# A minibinder against a bacterial polymerase beta nucleotidyltransferase domain-containing protein

The target is a bacterial polymerase beta nucleotidyltransferase domain-containing protein.

Target sequence: MVTFGLSKETIGKINGIFHKYPVIERILIYGCRAKGTFCPSSDIDLTLMGDQIDLSIQYAIENDLDDLLLPYKFDLSVFKKIDNPDFIEHINRVGKEFYLRRHDEYGGNQIRFAGITR

Starting binder sequence: MRELRAQLRDILRTVQALKQTANKEDRDLLQFHEEVIEMFLRHNKGDPEKAREFIALQSRLVRKLIERLAAQ

A model of the two together, with the target as the first chain:
Amino acid sequence: MVTFGLSKETIGKINGIFHKYPVIERILIYGCRAKGTFCPSSDIDLTLMGDQIDLSIQYAIENDLDDLLLPYKFDLSVFKKIDNPDFIEHINRVGKEFYLRRHDEYGGNQIRFAGITR
Amino acid sequence: MRELRAQLRDILRTVQALKQTANKEDRDLLQFHEEVIEMFLRHNKGDPEKAREFIALQSRLVRKLIERLAAQ
């Protein structure tokens, strides 16, 4: 199964990293993969949502993603820190849920990932 | 742009060579790298800035792959 031009296995590896960081509440994908205009070499453009995400945590996430050694460029931003209005508008217009952290609604089977949760 | 594409083909040859001796898990990852590089060469015909960025990324990832394989 392929979502945003990424395999279920690839999305699982990426979301496994995000799950390690409780401060991440939600992640949107934007850019070509969200719009469906991607090619296999397209960047993975993600914006992280959470009030407690600082630069140190962002660097840690980037290093963990890099250690996956996947052939993709990850372009990470922290949504609350974006000050470019065109960028914010783009994300609001085309952004799609890639990761949603589950808290307190516990069943173990209701973990939501981008395009995988059914 | 011709020189940049030659650099990508050199990286591609390196990935292909690493696949020949890698275990199954690493070979699957290297296959993935090969496919992405091939598709970039097919889709990017005249954007040198994008090609330089992609070369830098793939070079770094392949170097890390070589180091990981050597440490096993």

All structures and effects on binding here are computed rather than measured, and they may be mistaken.

## Helix 3 and the target's Asp66, Asp67 and Leu69

With Arg68 to Val in its third helix, the binder is predicted to hold the target less avidly than the starting design does. The arginine only grazes target Leu69, and the valine mutant cannot be placed reliably on the target, so the contacts leave the loss unexplained. The starting design remains the current lead.

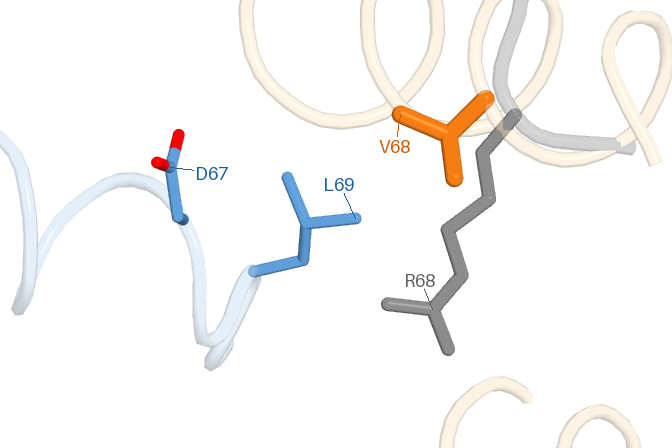
Binder Arg68 to Val, with the old side chain in gray, the new one in orange, and target Asp67 and Leu69 in blue. Only one of the repeated predictions is pictured each time, with dashes for its possible hydrogen bonds; the text follows the consensus of the predictions, so the two can differ.

Changing binder Lys64 to Arg, one turn back along the helix, increases predicted affinity. The lysine forms salt bridges with target Asp66 and Asp67 and lies against Leu69. Arginine keeps all of this and adds a hydrogen bond to the Asp66 backbone, probably because its broad guanidinium group offers more donors to this acidic patch. This mutant becomes the current lead.

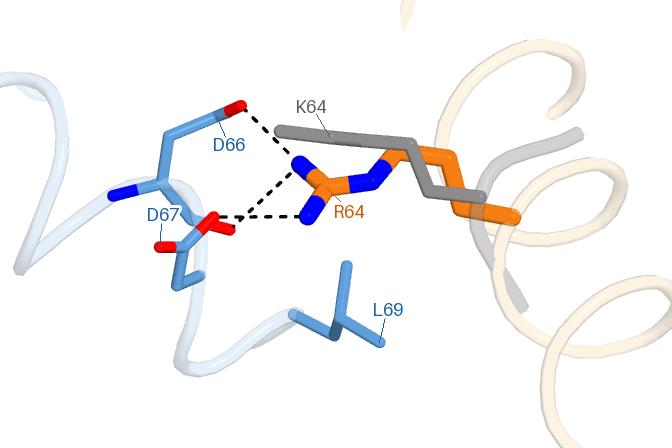
Binder Lys64 to Arg beside target Asp66, Asp67 and Leu69.

After binder Leu65 to Ser, modelled binding deteriorates sharply. The leucine rests against target Leu69, whereas the mutant has no dependable bound model. A small polar side chain presumably leaves that hydrophobic surface poorly covered, and serine is also a weaker helix former. The change is dropped.

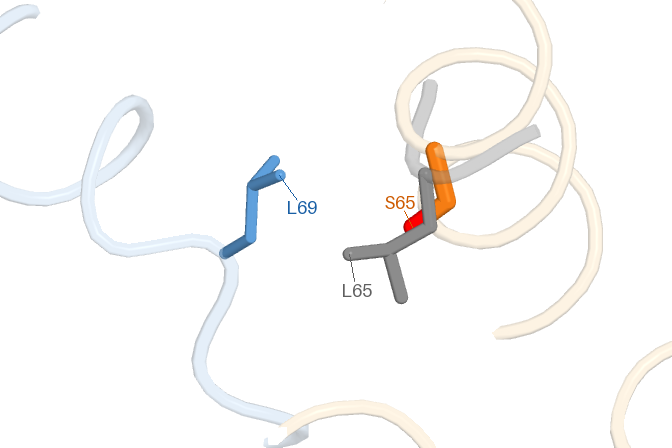
Binder Leu65 to Ser beside target Leu69.

Were the binder to take on Arg68 to Trp, the expected result would be a large loss of binding. As with valine, a marginal contact with target Leu69 gives way to a complex too uncertain to interpret. Since a small and a large hydrophobic residue both do worse, the site may prefer a charged, flexible side chain. Arg68 stays.

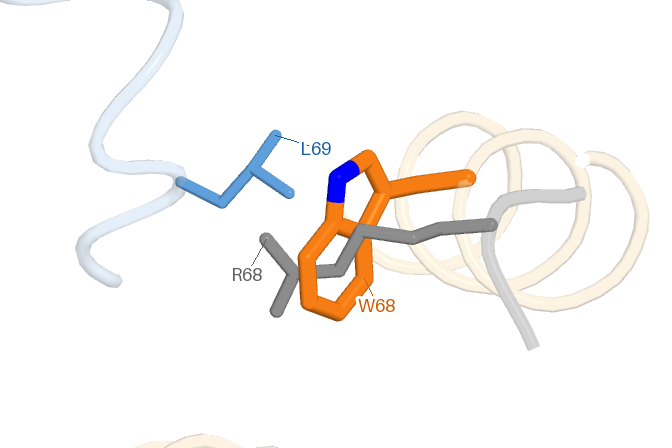
Binder Arg68 to Trp near target Leu69.

With Leu65 to Phe, the binder may well bind less avidly, according to the prediction. The ring still meets target Leu69, but farther along helix 3, binder Glu53 loses a salt bridge to target Lys73. Perhaps the extra bulk shifts how the helix sits. The current lead is unchanged.

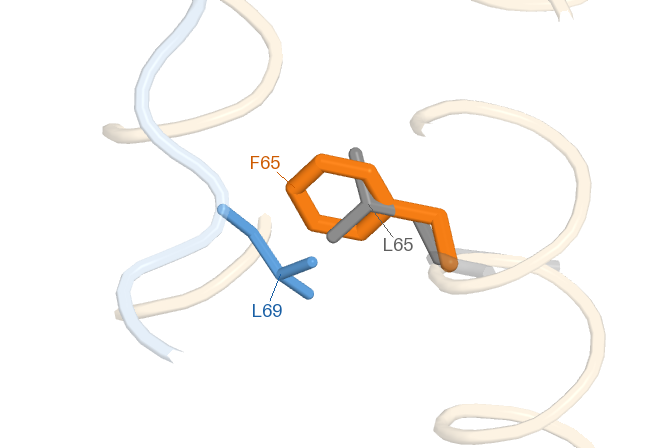
Binder Leu65 to Phe beside target Leu69.

Changing binder Arg64 to Glu takes predicted affinity far below that of the current lead. The arginine pairs with target Asp66 and Asp67, and the mutant yields no trustworthy arrangement of the complex. Repulsion is the likely cause, since a carboxylate would now face an acidic patch. Arginine is retained.

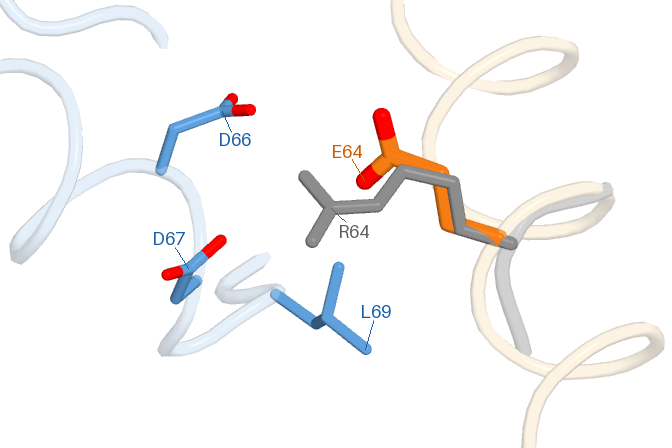
Binder Arg64 to Glu, laid onto the earlier design's pose, with target Asp66, Asp67 and Leu69.

Computed binding improves after binder Leu65 to Ile. Either isomer sits against target Leu69, so the contacts alone do not account for the gain. Isoleucine may simply fit better, keeping the hydrophobic character that serine lacks without the bulk of phenylalanine. Ile65 joins Arg64 in the current lead.

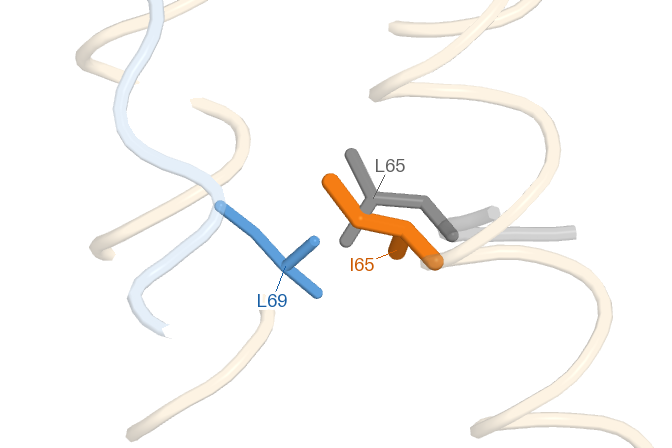
Binder Leu65 to Ile beside target Leu69.

## Helices 2 and 3 along the target's loops

Were the binder to take on Phe32 to Glu, in helix 2, the predicted result would be a large improvement in binding. The phenylalanine leans only on target Pro71. Glutamate preserves that contact and also lies against target Thr10 and Tyr72, hydrogen bonding to each. Elsewhere, binder Met39 picks up target Phe38, while binder Phe54 loses its contact with target Ser41.

The likely lesson is that a site which looks hydrophobic from its existing contact can have polar partners within reach. Glutamate's methylenes can cover the proline while its carboxylate accepts hydrogen bonds that a phenyl ring cannot. Glu32 is carried forward in the current lead.

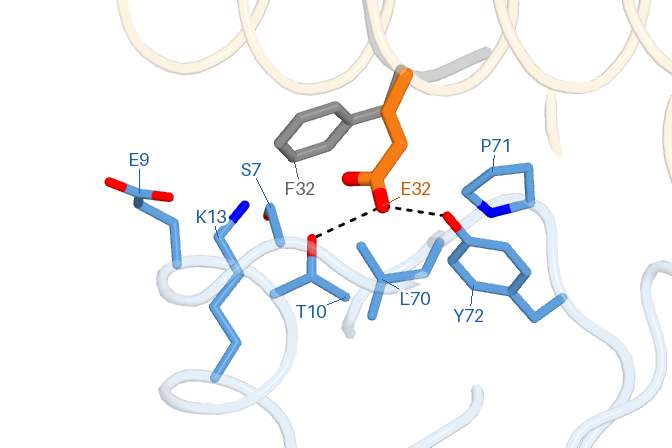
Binder Phe32 to Glu among target residues including Thr10, Pro71 and Tyr72.

With Phe54 to Ile in helix 3, the binder is expected to bind far less avidly. The ring rests on target Ser42, whereas isoleucine merely brushes Ser41, and the effects spread. Binder Val36 trades target Tyr72 for Ser41, binder Met39 leaves target Phe38, and binder Leu57 leaves target Lys73. Binder Glu53 now lies against that lysine and close to the like charge of target Asp43. The beta-branched side chain seems to reseat the binder unfavorably, and it is not kept.

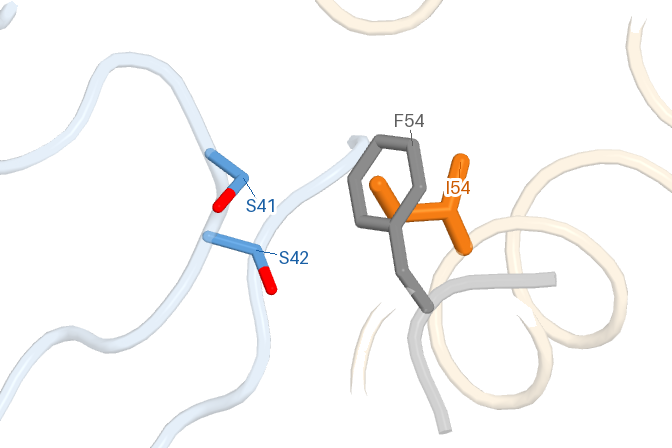
Binder Phe54 to Ile near target Ser41 and Ser42.

Changing binder His33 to Phe, in helix 2, gives a predicted affinity about level with the current lead. Histidine hydrogen bonds to the backbone of target Leu69 and touches Pro71. Phenylalanine gives up the bond but spreads across Leu69, Leu70 and Pro71, so added hydrophobic contact plausibly offsets the polar loss. His33 stays.

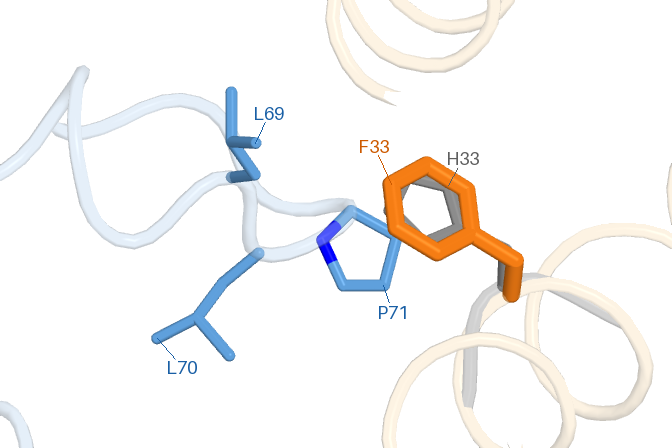
Binder His33 to Phe beside target Leu69, Leu70 and Pro71.

Modelled binding deteriorates after binder Arg64 to Phe. The ring maintains contact with target Leu69 but cannot form the salt bridges to Asp66 and Asp67, and binder Arg60 loses its own bridge to Asp66. A new contact between binder Phe54 and target Ser41 apparently does not repay the lost charge pairing. The change is set aside.

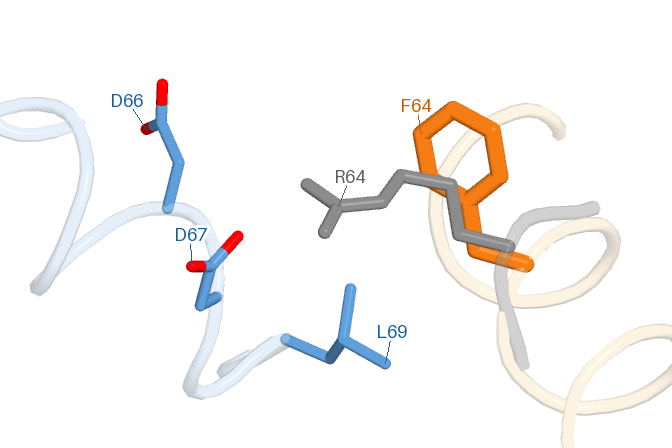
Binder Arg64 to Phe beside target Asp66, Asp67 and Leu69.

## Helix 1 and the edge near the target's Pro40

Were the binder to take on Gln20 to Leu, we would expect essentially no change in binding. This position is in helix 1, where neither side chain makes a lasting contact with the target. Binder Phe54 gains a contact with target Ser41, to no evident effect, and the current lead stands.

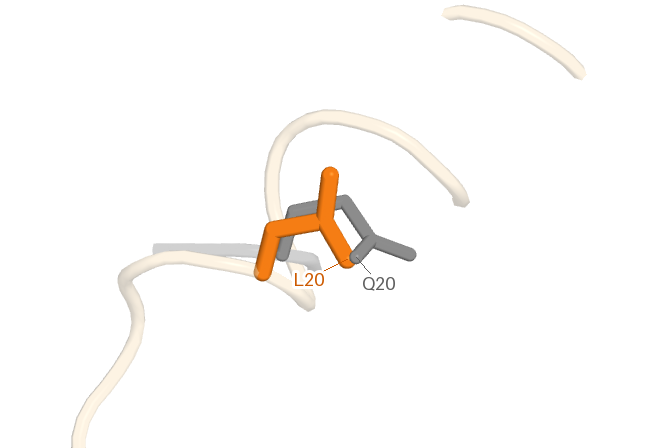
Binder Gln20 to Leu, with no target residue close enough to be drawn.

With Asn44 to Ser, the binder is predicted to bind much as before. The asparagine sits in the loop between helices 2 and 3 and only skims target Pro40, while the shorter serine has no persistent partner. There seems to be little to lose here. The change is not adopted.

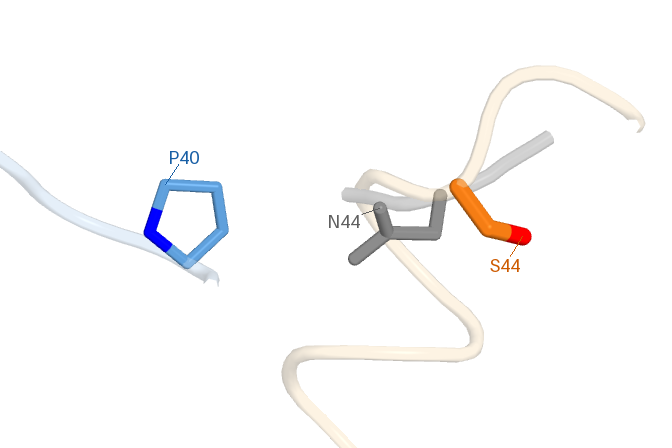
Binder Asn44 to Ser near target Pro40.

Changing binder Asn44 to Phe also leaves computed affinity close to that of the current lead. An aromatic ring could in principle stack on target Pro40, but this one never settles against the target, so its extra surface appears to go unused. Asn44 remains.

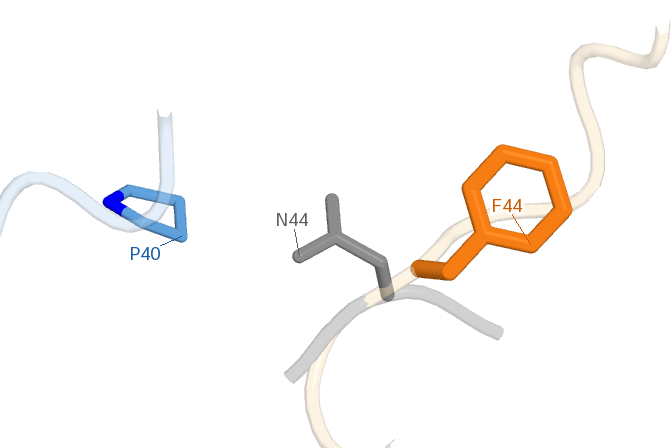
Binder Asn44 to Phe near target Pro40.

Predicted binding remains comparable after binder Met39 to Trp, in helix 2. Methionine lies against target Phe38 and Pro40, and tryptophan against Cys39 and Pro40, while binder Val36 gains contacts with target Pro40 and Ser41. These look like roughly equivalent ways of covering the same loop. The current lead keeps methionine.

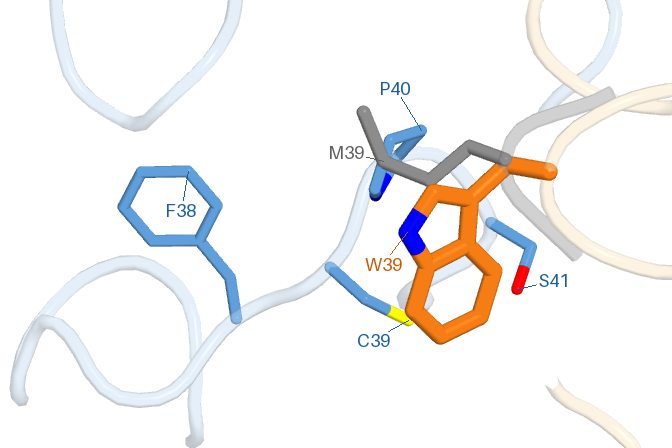
Binder Met39 to Trp beside target Phe38, Cys39, Pro40 and Ser41.

## The target's acidic patch and its loop from Pro40 to Ser42

Were the binder to take on Arg64 to Tyr, the modelled result would be a loss of binding. Like phenylalanine, tyrosine still reaches target Leu69 but forfeits the salt bridges to Asp66 and Asp67. A neutral hydroxyl appears to be no substitute for positive charge, which fits the still larger loss with glutamate. Arg64 is retained.

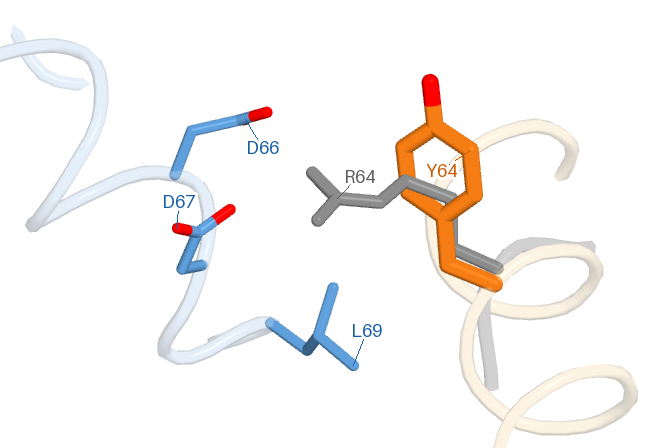
Binder Arg64 to Tyr beside target Asp66, Asp67 and Leu69.

With Phe54 to Asn, the binder is expected to bind about as well as the current lead. The ring's contact with target Ser42 dwindles to a glancing one, yet the wider rearrangement seen with isoleucine is absent. The trouble with isoleucine therefore probably lies in its particular shape more than in the missing ring. Phe54 stays.

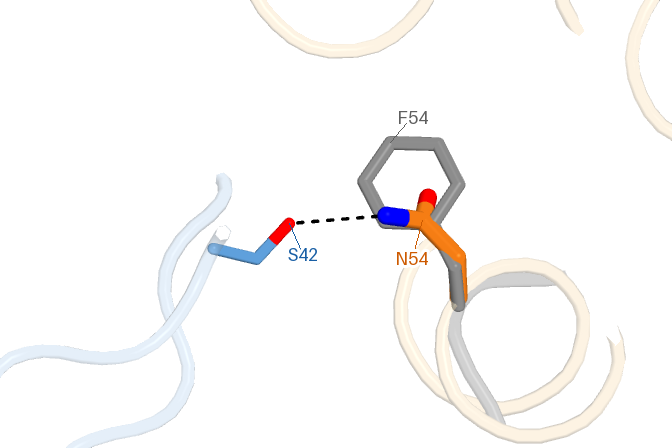
Binder Phe54 to Asn near target Ser42.

Changing binder Asn44 to Tyr leaves predicted affinity about the same. The faint contact with target Pro40 goes, and tyrosine finds no stable replacement. Binder Lys50 comes near the like charge of target Lys73 without apparent cost. As with serine and phenylalanine, this loop position seems indifferent, and the change is not carried forward.

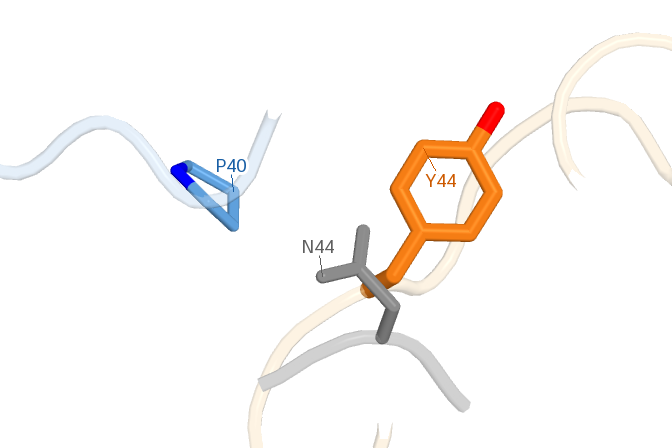
Binder Asn44 to Tyr near target Pro40.

## The whole interface

The best design overall combines Phe32 to Glu, Lys64 to Arg and Leu65 to Ile. It is predicted to bind far better than the starting design, and its interface is modelled with confidence.

Final binder sequence: MRELRAQLRDILRTVQALKQTANKEDRDLLQEHEEVIEMFLRHNKGDPEKAREFIALQSRLVRRIIERLAAQ

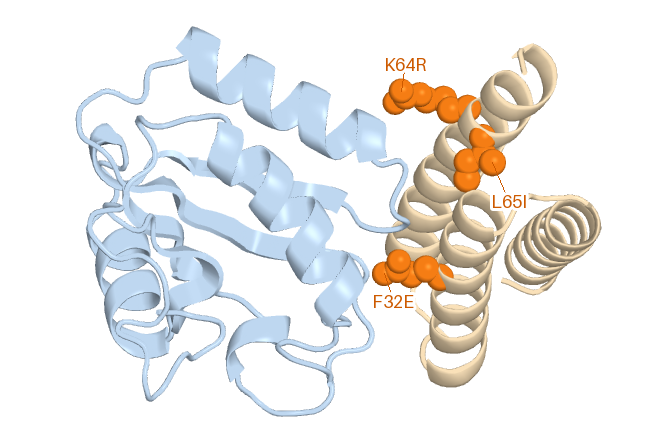
The whole final complex, with the target in pale blue, the binder in pale orange, and side chains that differ from the start as orange spheres.

The predictions favor a binder that covers the target loop from Leu69 to Tyr72 with largely hydrophobic side chains and anchors it with polar ones. Binder Leu29, Val36, Leu61 and Ile65 supply the cover, while His33 and Gln58 hydrogen bond to the loop's backbone. Alongside, binder Leu57 rests on target Lys73, and binder Met39 and His43 meet target Phe38 and Pro40.

At binder position 32 they strongly favor glutamate over phenylalanine, apparently for its hydrogen bonds to target Thr10 and Tyr72. At 64 they favor a positive charge, arginine above lysine, facing target Asp66 and Asp67 with binder Arg60 nearby. At 65 they favor a medium-sized aliphatic residue, with isoleucine the best of those tried.

They disfavor an acidic or aromatic residue at binder position 64, serine or phenylalanine at 65, valine or tryptophan in place of Arg68, and isoleucine at 54, although asparagine is tolerated there. Binder positions 20, 33, 39 and 44 accept the changes tried with little predicted gain or loss.